Mutating a nanobody against a DUF3606 protein

The target was a DUF3606 domain-containing protein from Flavobacteriaceae, possibly a single domain of it. Its site combined helical surfaces, both hydrophobic and charged, with adjoining loops. All structures and binding outcomes described here were predicted by computation, and none came from an assay.

Target sequence: MDKNIKSKPSYNQDVLKIIKERHGYSYDYIRKSIRGDRVGIICDIIKSEYNRLNNEYKKLLENQTNRLKNEKNKP

Starting nanobody: EVQLVESGGGLVQPGRSLTLSCAASGFTVSEYIMGWYRQAPGKQRELVAAIYDDRTAYADSVKGRFTISRDNAKNSIYLQMNSLRPEDTALYYCAIIHGYRRGSDDPDDNAYWGQGTQVTVSS

Folding the sequences together gives this model.
């Protein structure tokens, strides 16, 4: 029988660390901002920054994975 | 020696516009979340606009009327206030917004404030 599986978002820990080091908020505050459990102007800014940085992080990893595949195929 | 100097306040009629300016020194404005707070007599200070990088956010009470901006060359931020209402009457403060002060989760506890500039909207 179908259950609504409450999946928690997987957090990119490297991006969380960048945001904490940059702005000084606790990890709990940052995670709440990303989830929307805490609302407000600063939470909106933090959520937007996380989404942008995480997207760029995924693109960098994708590019590096492709480079490593190409290097492995070299003679 | 962080310094924030607000200017541009004044007395205006409802429906008019004002531009507030904030000149910053001792730090680089693009490195921090910057914002504008306001406080009316007898009320709590409220954050009305914030900017970081090219991201902006606004309180519902000012959305569509106020625009925050930043000029990195002048190390300054601005608040364009259009369609002013008597309810916008307040002392407006430029602020640096961060969580460094003790790991606080309250943005208002962690901000550095300027002296403020008075905006009065009255007939």
């Amino acid at each position: 029988m179908d259950k609504n599986i409450k999946s928690k978002p997987s957090y990119n820990q490297d991006v969380l660390k960048i945001i904490k080091e940059r702005h000084g908020y606790s990890y709990d505050y940052i995670r709440k901002s990303i989830r929307g459990d805490r609302v407000g102007i600063i939470c909106d800014i933090i959520k937007s920054e996380y989404n942008r940085l995480n997207n760029e992080y995924k693109k960098l990893l994708e590019n590096q994975t492709n480079r490593l595949k190409n290097e492995k195929n070299k003679p | 020696e962080v310094q924030l100097v607000e200017s541009g306040g004044g007395l205006v009629q409802p429906g008019r516009s004002l531009t507030l300016s904030c000149a910053a020194s001792g730090f680089t404005v693009s490195e921090y979340i910057m914002g504008w707070y306001r406080q009316a007599p007898g009320k709590q200070r409220e954050l009305v606009a914030a900017i970081y990088d090219d991201r902006t956010a606004y309180a519902d009470s000012v959305k569509g009327r106020f625009t925050i901006s930043r000029d990195n060359a002048k190390n300054s931020i601005y608040l364009q206030m259009n369609s002013l209402r008597p309810e916008d009457t307040a002392l407006y403060y430029c602020a640096i917004i961060h969580g460094y002060r003790r790991g606080s989760d309250d943005p208002d506890d962690n901000a550095y404030w300027g002296q403020g500039t008075q905006v009065t909207v009255s007939s």

Numbering ran sequentially along each chain, without an antibody scheme. Initially, nanobody residues I33, L47, A57, I97 and P107 covered the target's hydrophobic patch of I41, I42 and I45. In CDR2, Y52 lay against target H23 and E49, while D53 formed a salt bridge with target R52. CDR3 followed the target from H23 to Y29. Each step mutated the working design, the best so far, and was compared with it.

1. Y52->T ranked worse. The tyrosine had rested on target H23 and E49, whereas the threonine variant could not be placed reliably. A short, branched side chain probably could not replace the ring's broad surface.

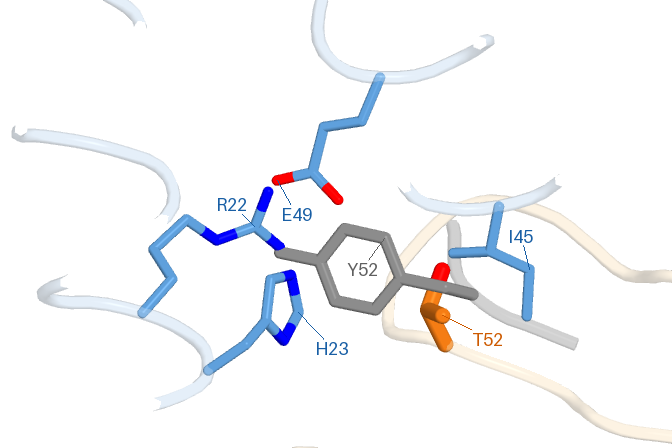
Y52->T near target R22, H23, I45 and E49, with the old side chain gray, the new one orange and target residues blue. These views use one predicted model apiece and draw its polar contacts as dashes; only those that persist from model to model count as bonds in the text.

2. R55->K + A59->Y was predicted to diminish binding. In CDR2, R55 had hydrogen-bonded to target S48 and lain against target R52, while A59 had grazed target I41. No dependable pose emerged, and neither mutation could be blamed individually.

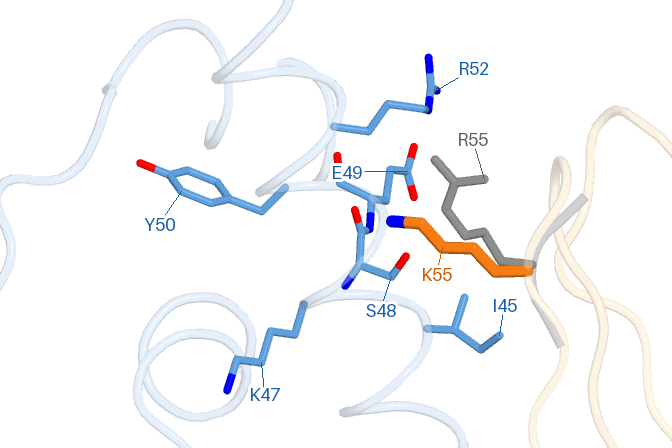
R55->K, overlaid on the earlier design's pose, near target S48, E49 and R52.

3. G103->I left the ranking essentially unchanged and was not kept. Neither residue at this CDR3 position made lasting contact with the target. Nanobody P107 gained packing against target Y29, without evident benefit.

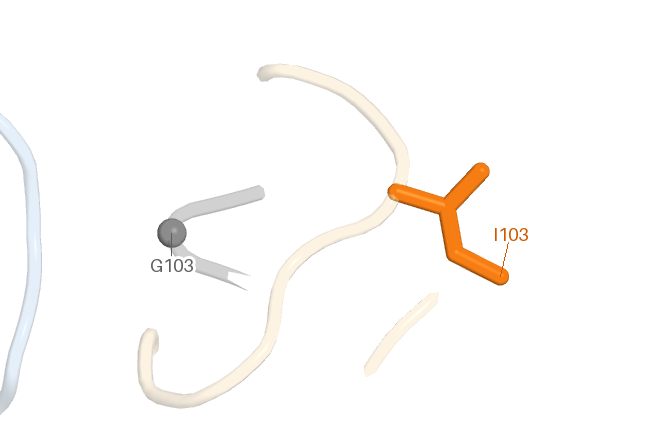
G103->I, with the old nanobody overlaid on the new pose and no target residue close enough to draw.

4. H98->R was predicted to boost binding and entered the working design. Both histidine and arginine at this CDR3 position only brushed target H23 and Y25, so the contacts did not explain the gain.

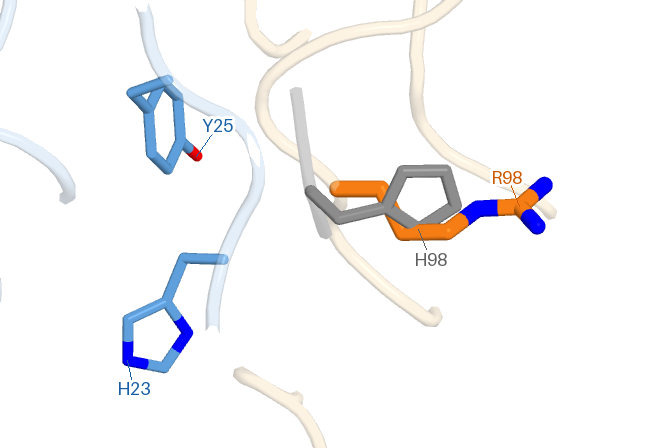
H98->R beside target H23 and Y25.

5. A57->L ranked far worse. This CDR2 alanine had sat against target I41 and I45, and with leucine the complex had no convincing arrangement. Although leucine suited the hydrophobic chemistry, there was probably too little room for it.

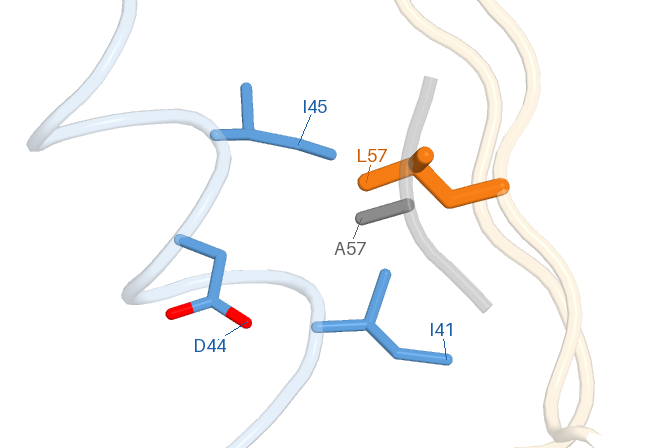
A57->L with target I41, D44 and I45.

6. R55->K + Y58->H ranked about level with the working design and was set aside. Nanobody K55 retained packing on target S48 but lost arginine's contacts with target E49 and the like-charged R52. Position 58 skimmed target I41 throughout. Reduced repulsion may have offset reduced packing.

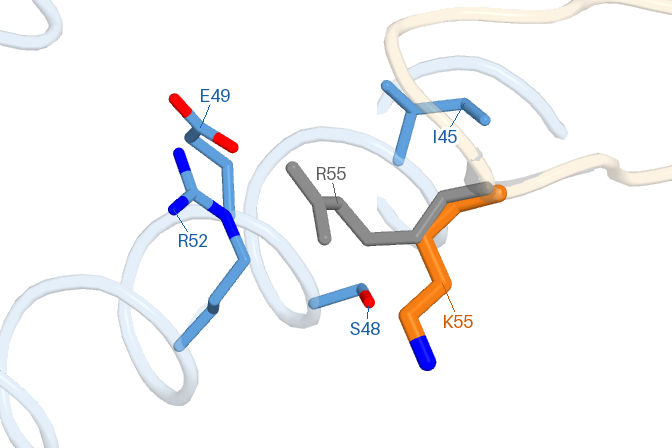
R55->K near target I45, S48, E49 and R52.

7. With Y52->S + R98->L, the nanobody was predicted to bind more weakly. Its Y52 had hydrogen-bonded to target R22 and contacted target R22, H23 and E49, whereas its R98 had been peripheral. The variant's pose was uncertain. Losing the ring was a plausible cause, but the beneficial arginine had also gone.

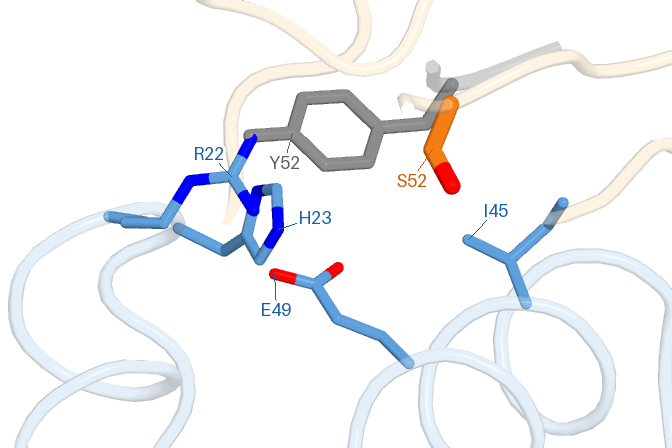
Y52->S beside target R22, H23, I45 and E49.

8. T56->W ranked worse. This CDR2 threonine had made only glancing contact with target I45, and the variant found no reliable placement. The bulky indole may have disturbed the neighbouring interface residues.

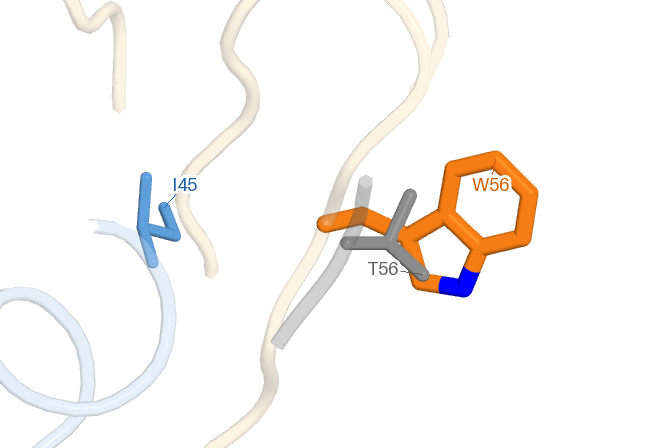
T56->W next to target I45.

9. The R55->Y variant was predicted to bind more tightly and became the working design. Tyrosine preserved packing on target S48, E49 and R52 and added I45. It also removed a positive charge beside target R52, which plausibly helped. Elsewhere, nanobody D54 gained a salt bridge with that arginine, while nanobody Y52 lost its hydrogen bond to target R22.

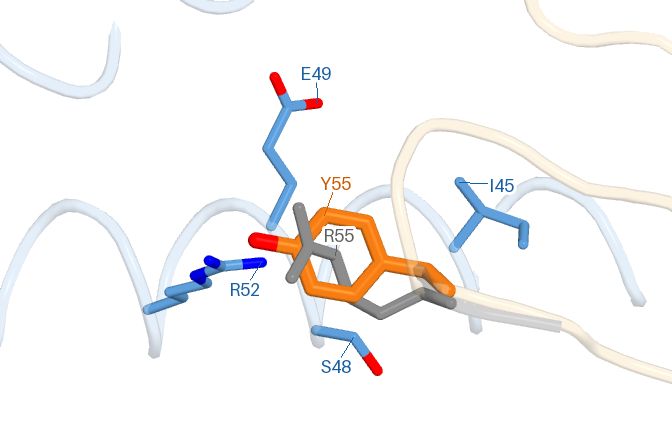
R55->Y with target I45, S48, E49 and R52.

10. T56->A + Y100->S ranked better, and both were carried forward. Nanobody position 56 still scarcely reached target I45. In CDR3, Y100 had made a backbone hydrogen bond with target G24 and leaned on target Y25, whereas serine merely grazed G24. Nanobody Y55 also lost packing on target I45. These losses left the improvement unexplained.

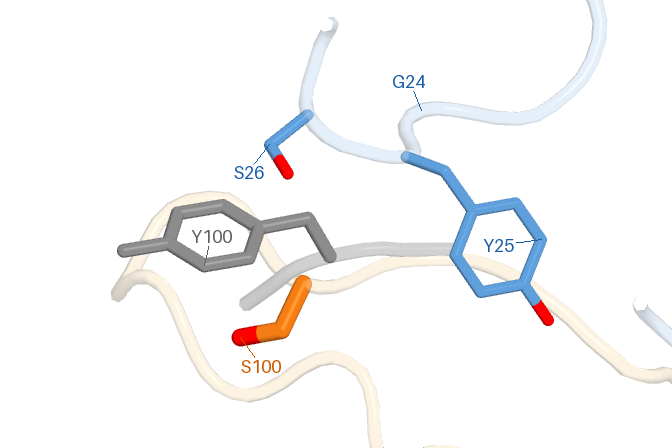
Y100->S near target G24, Y25 and S26.

11. Y52->W was predicted to diminish binding. Tryptophan kept the contacts with target H23 and E49, reached I45 and added a hydrogen bond to E49. Despite these additions, the larger ring may have fitted less comfortably.

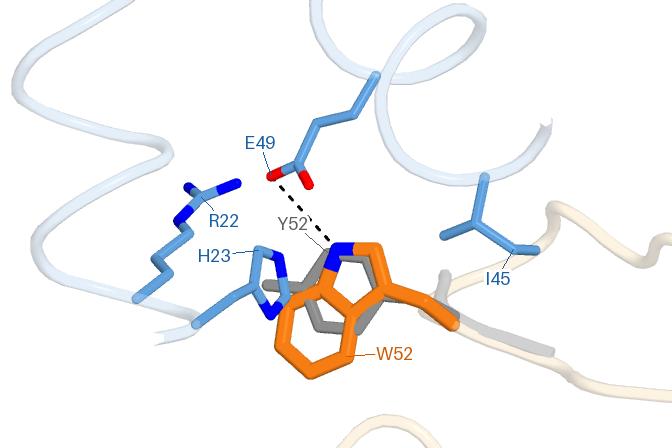
Y52->W beside target R22, H23, I45 and E49.

12. A57->L, tried on the updated working design, ranked worse. Leucine contacted target D44 and I45 in place of I41 and I45, and nanobody Y55 gained hydrogen bonds to target R52 and the S48 backbone. The extra bulk perhaps shifted CDR2 away from its preferred seat.

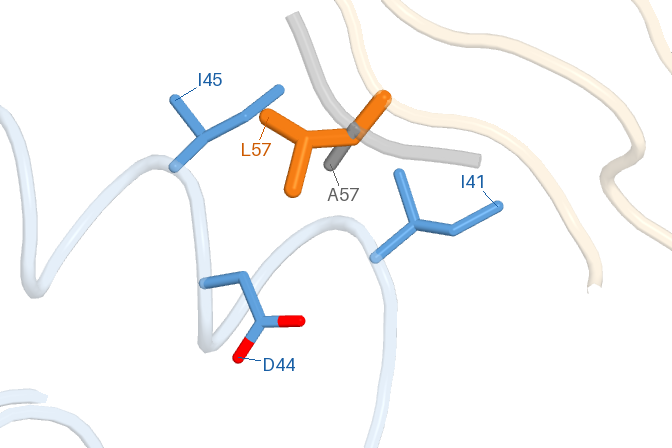
A57->L near target I41, D44 and I45.

13. D53->N + Y55->K was predicted to boost binding, and the pair joined the working design. Position 53 exchanged its salt bridge with target R52 for a hydrogen bond to target E49. K55 lay along target D44, I45 and S48, where tyrosine had met S48, E49 and R52. Nanobody D54 lost its salt bridge, and nanobody I33 its packing on target I42. A less negative CDR2 may have suited this helix's acidic residues, although neither mutation was tested alone.

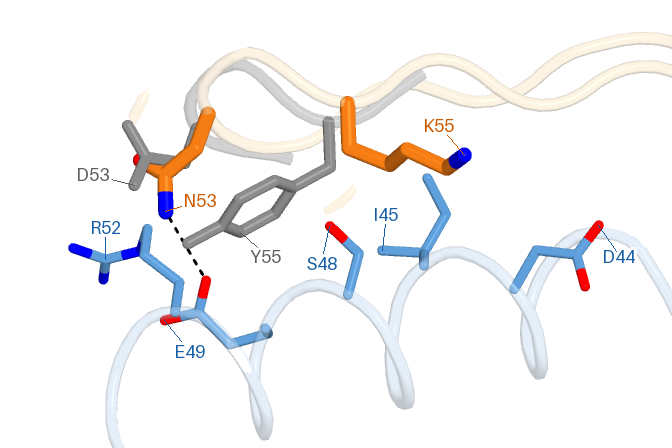
D53->N + Y55->K with target D44, I45, S48, E49 and R52.

14. K55->S + G99->F gave a variant predicted to bind more weakly. Serine lost lysine's packing on target D44, I45 and S48. In CDR3, phenylalanine lost glycine's backbone hydrogen bond with target H23. Either loss could have mattered, and new hydrogen bonds from nanobody R98 to the target's H23 and G24 backbone apparently did not compensate.

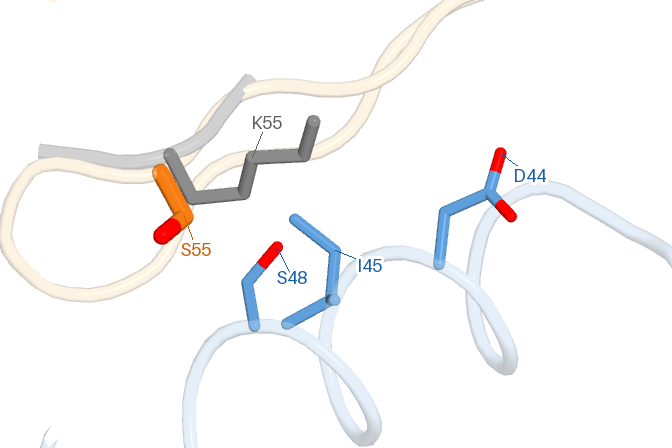
K55->S beside target D44, I45 and S48.

15. A50->L + N53->R ranked far worse. In CDR2, A50 had lightly touched target I41, I42 and I45, whereas leucine packed against I41. Arginine gave up the hydrogen bond to target E49 and lay against the like-charged target R52. Nanobody K55 also lost packing on target I45 and S48. Crowding, repulsion or both were plausible causes.

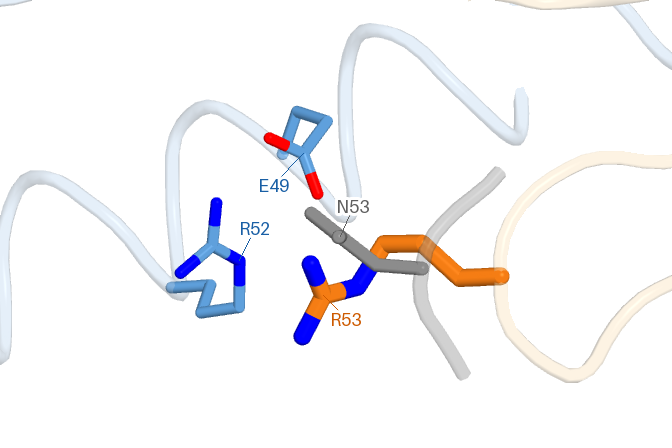
N53->R near target E49 and R52.

16. Y52->F + R101->G made no appreciable difference to the ranking and was not adopted. Phenylalanine preserved packing on target H23 and E49, suggesting that the ring mattered more than the hydroxyl. CDR3 position 101 traded a faint contact with target K20 for a backbone hydrogen bond with target G24, while nanobody D105 lost its hydrogen bond to target S26.

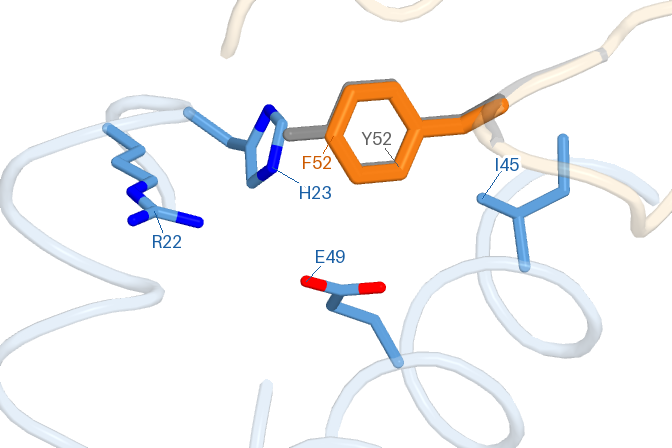
Y52->F with target R22, H23, I45 and E49.

17. A57->E was predicted to diminish binding. Alanine had packed only on target I41, while glutamate also reached D44 and I45, bringing a negative charge near D44. Nanobody I33 regained target I42, but nanobody K55 lost target I45. Repulsion probably added to the cost of a larger side chain.

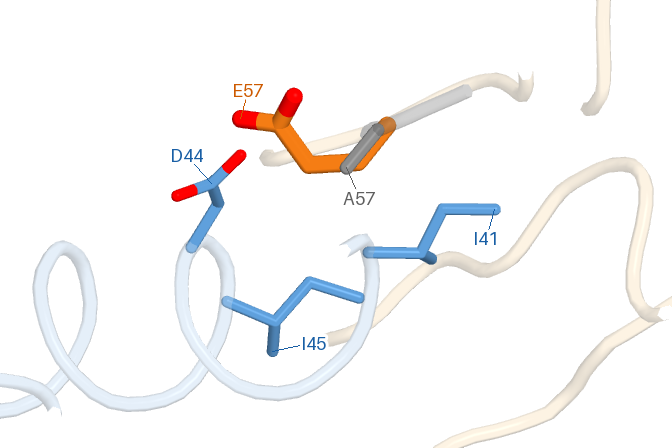
A57->E beside target I41, D44 and I45.

18. A50->V + I97->F ranked far worse. Valine turned alanine's light contacts with target I41, I42 and I45 into packing, and CDR3 position 97 stayed on I42. Nanobody K55 lost its packing on target I45. The enlargements may have overfilled the interface, although their separate effects were unknown.

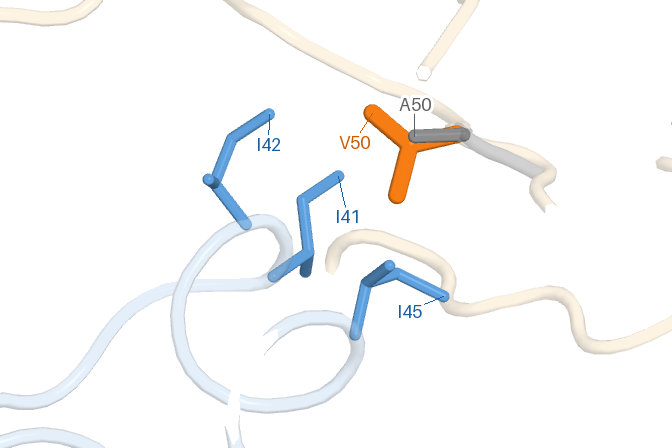
A50->V near target I41, I42 and I45.

The best design was the one from step 13. It carried D53->N + R55->K + T56->A + H98->R + Y100->S, ranked far better than the start and had a confidently predicted interface.

Final nanobody: EVQLVESGGGLVQPGRSLTLSCAASGFTVSEYIMGWYRQAPGKQRELVAAIYNDKAAYADSVKGRFTISRDNAKNSIYLQMNSLRPEDTALYYCAIIRGSRRGSDDPDDNAYWGQGTQVTVSS

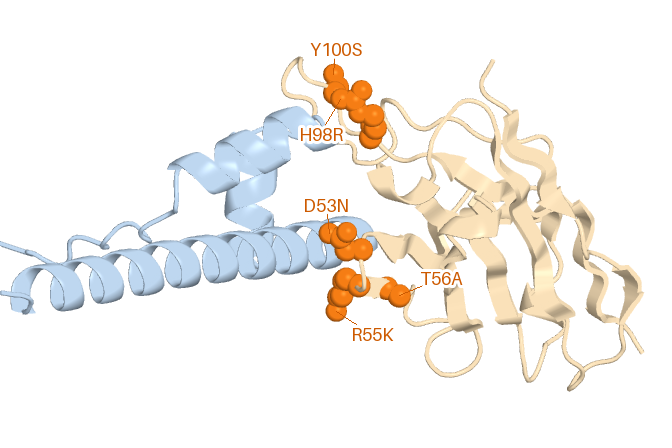
The whole final complex, with the target pale blue, the nanobody pale orange and side chains differing from the start as orange spheres.

Overall, the predictions favored a binder that covered target I41, I42 and I45 with hydrophobic I33, L47, I97 and P107, accompanied by a small alanine at 57 and probably at 50. They preferred a six-membered aromatic ring at binder position 52, against target H23 and E49. Binder N53 and K55 were favored as a pair, with the amide hydrogen-bonding to target E49 and the long lysine chain lying along target D44, I45 and S48. In CDR3, G99 and S100 made backbone hydrogen bonds with target H23 and G24, and D105 engaged target S26, Y29 and R38. Binder R98 and the A56 and S100 pair were also favored, for unclear reasons.

The binder changes to avoid, according to these predictions, were small residues or tryptophan at 52, tryptophan at 56, and bulk or negative charge at 57. Paired mutations argued more tentatively against enlarging positions 50, 97 or 99, shortening 55 to serine, or placing arginine at 53 beside target R52.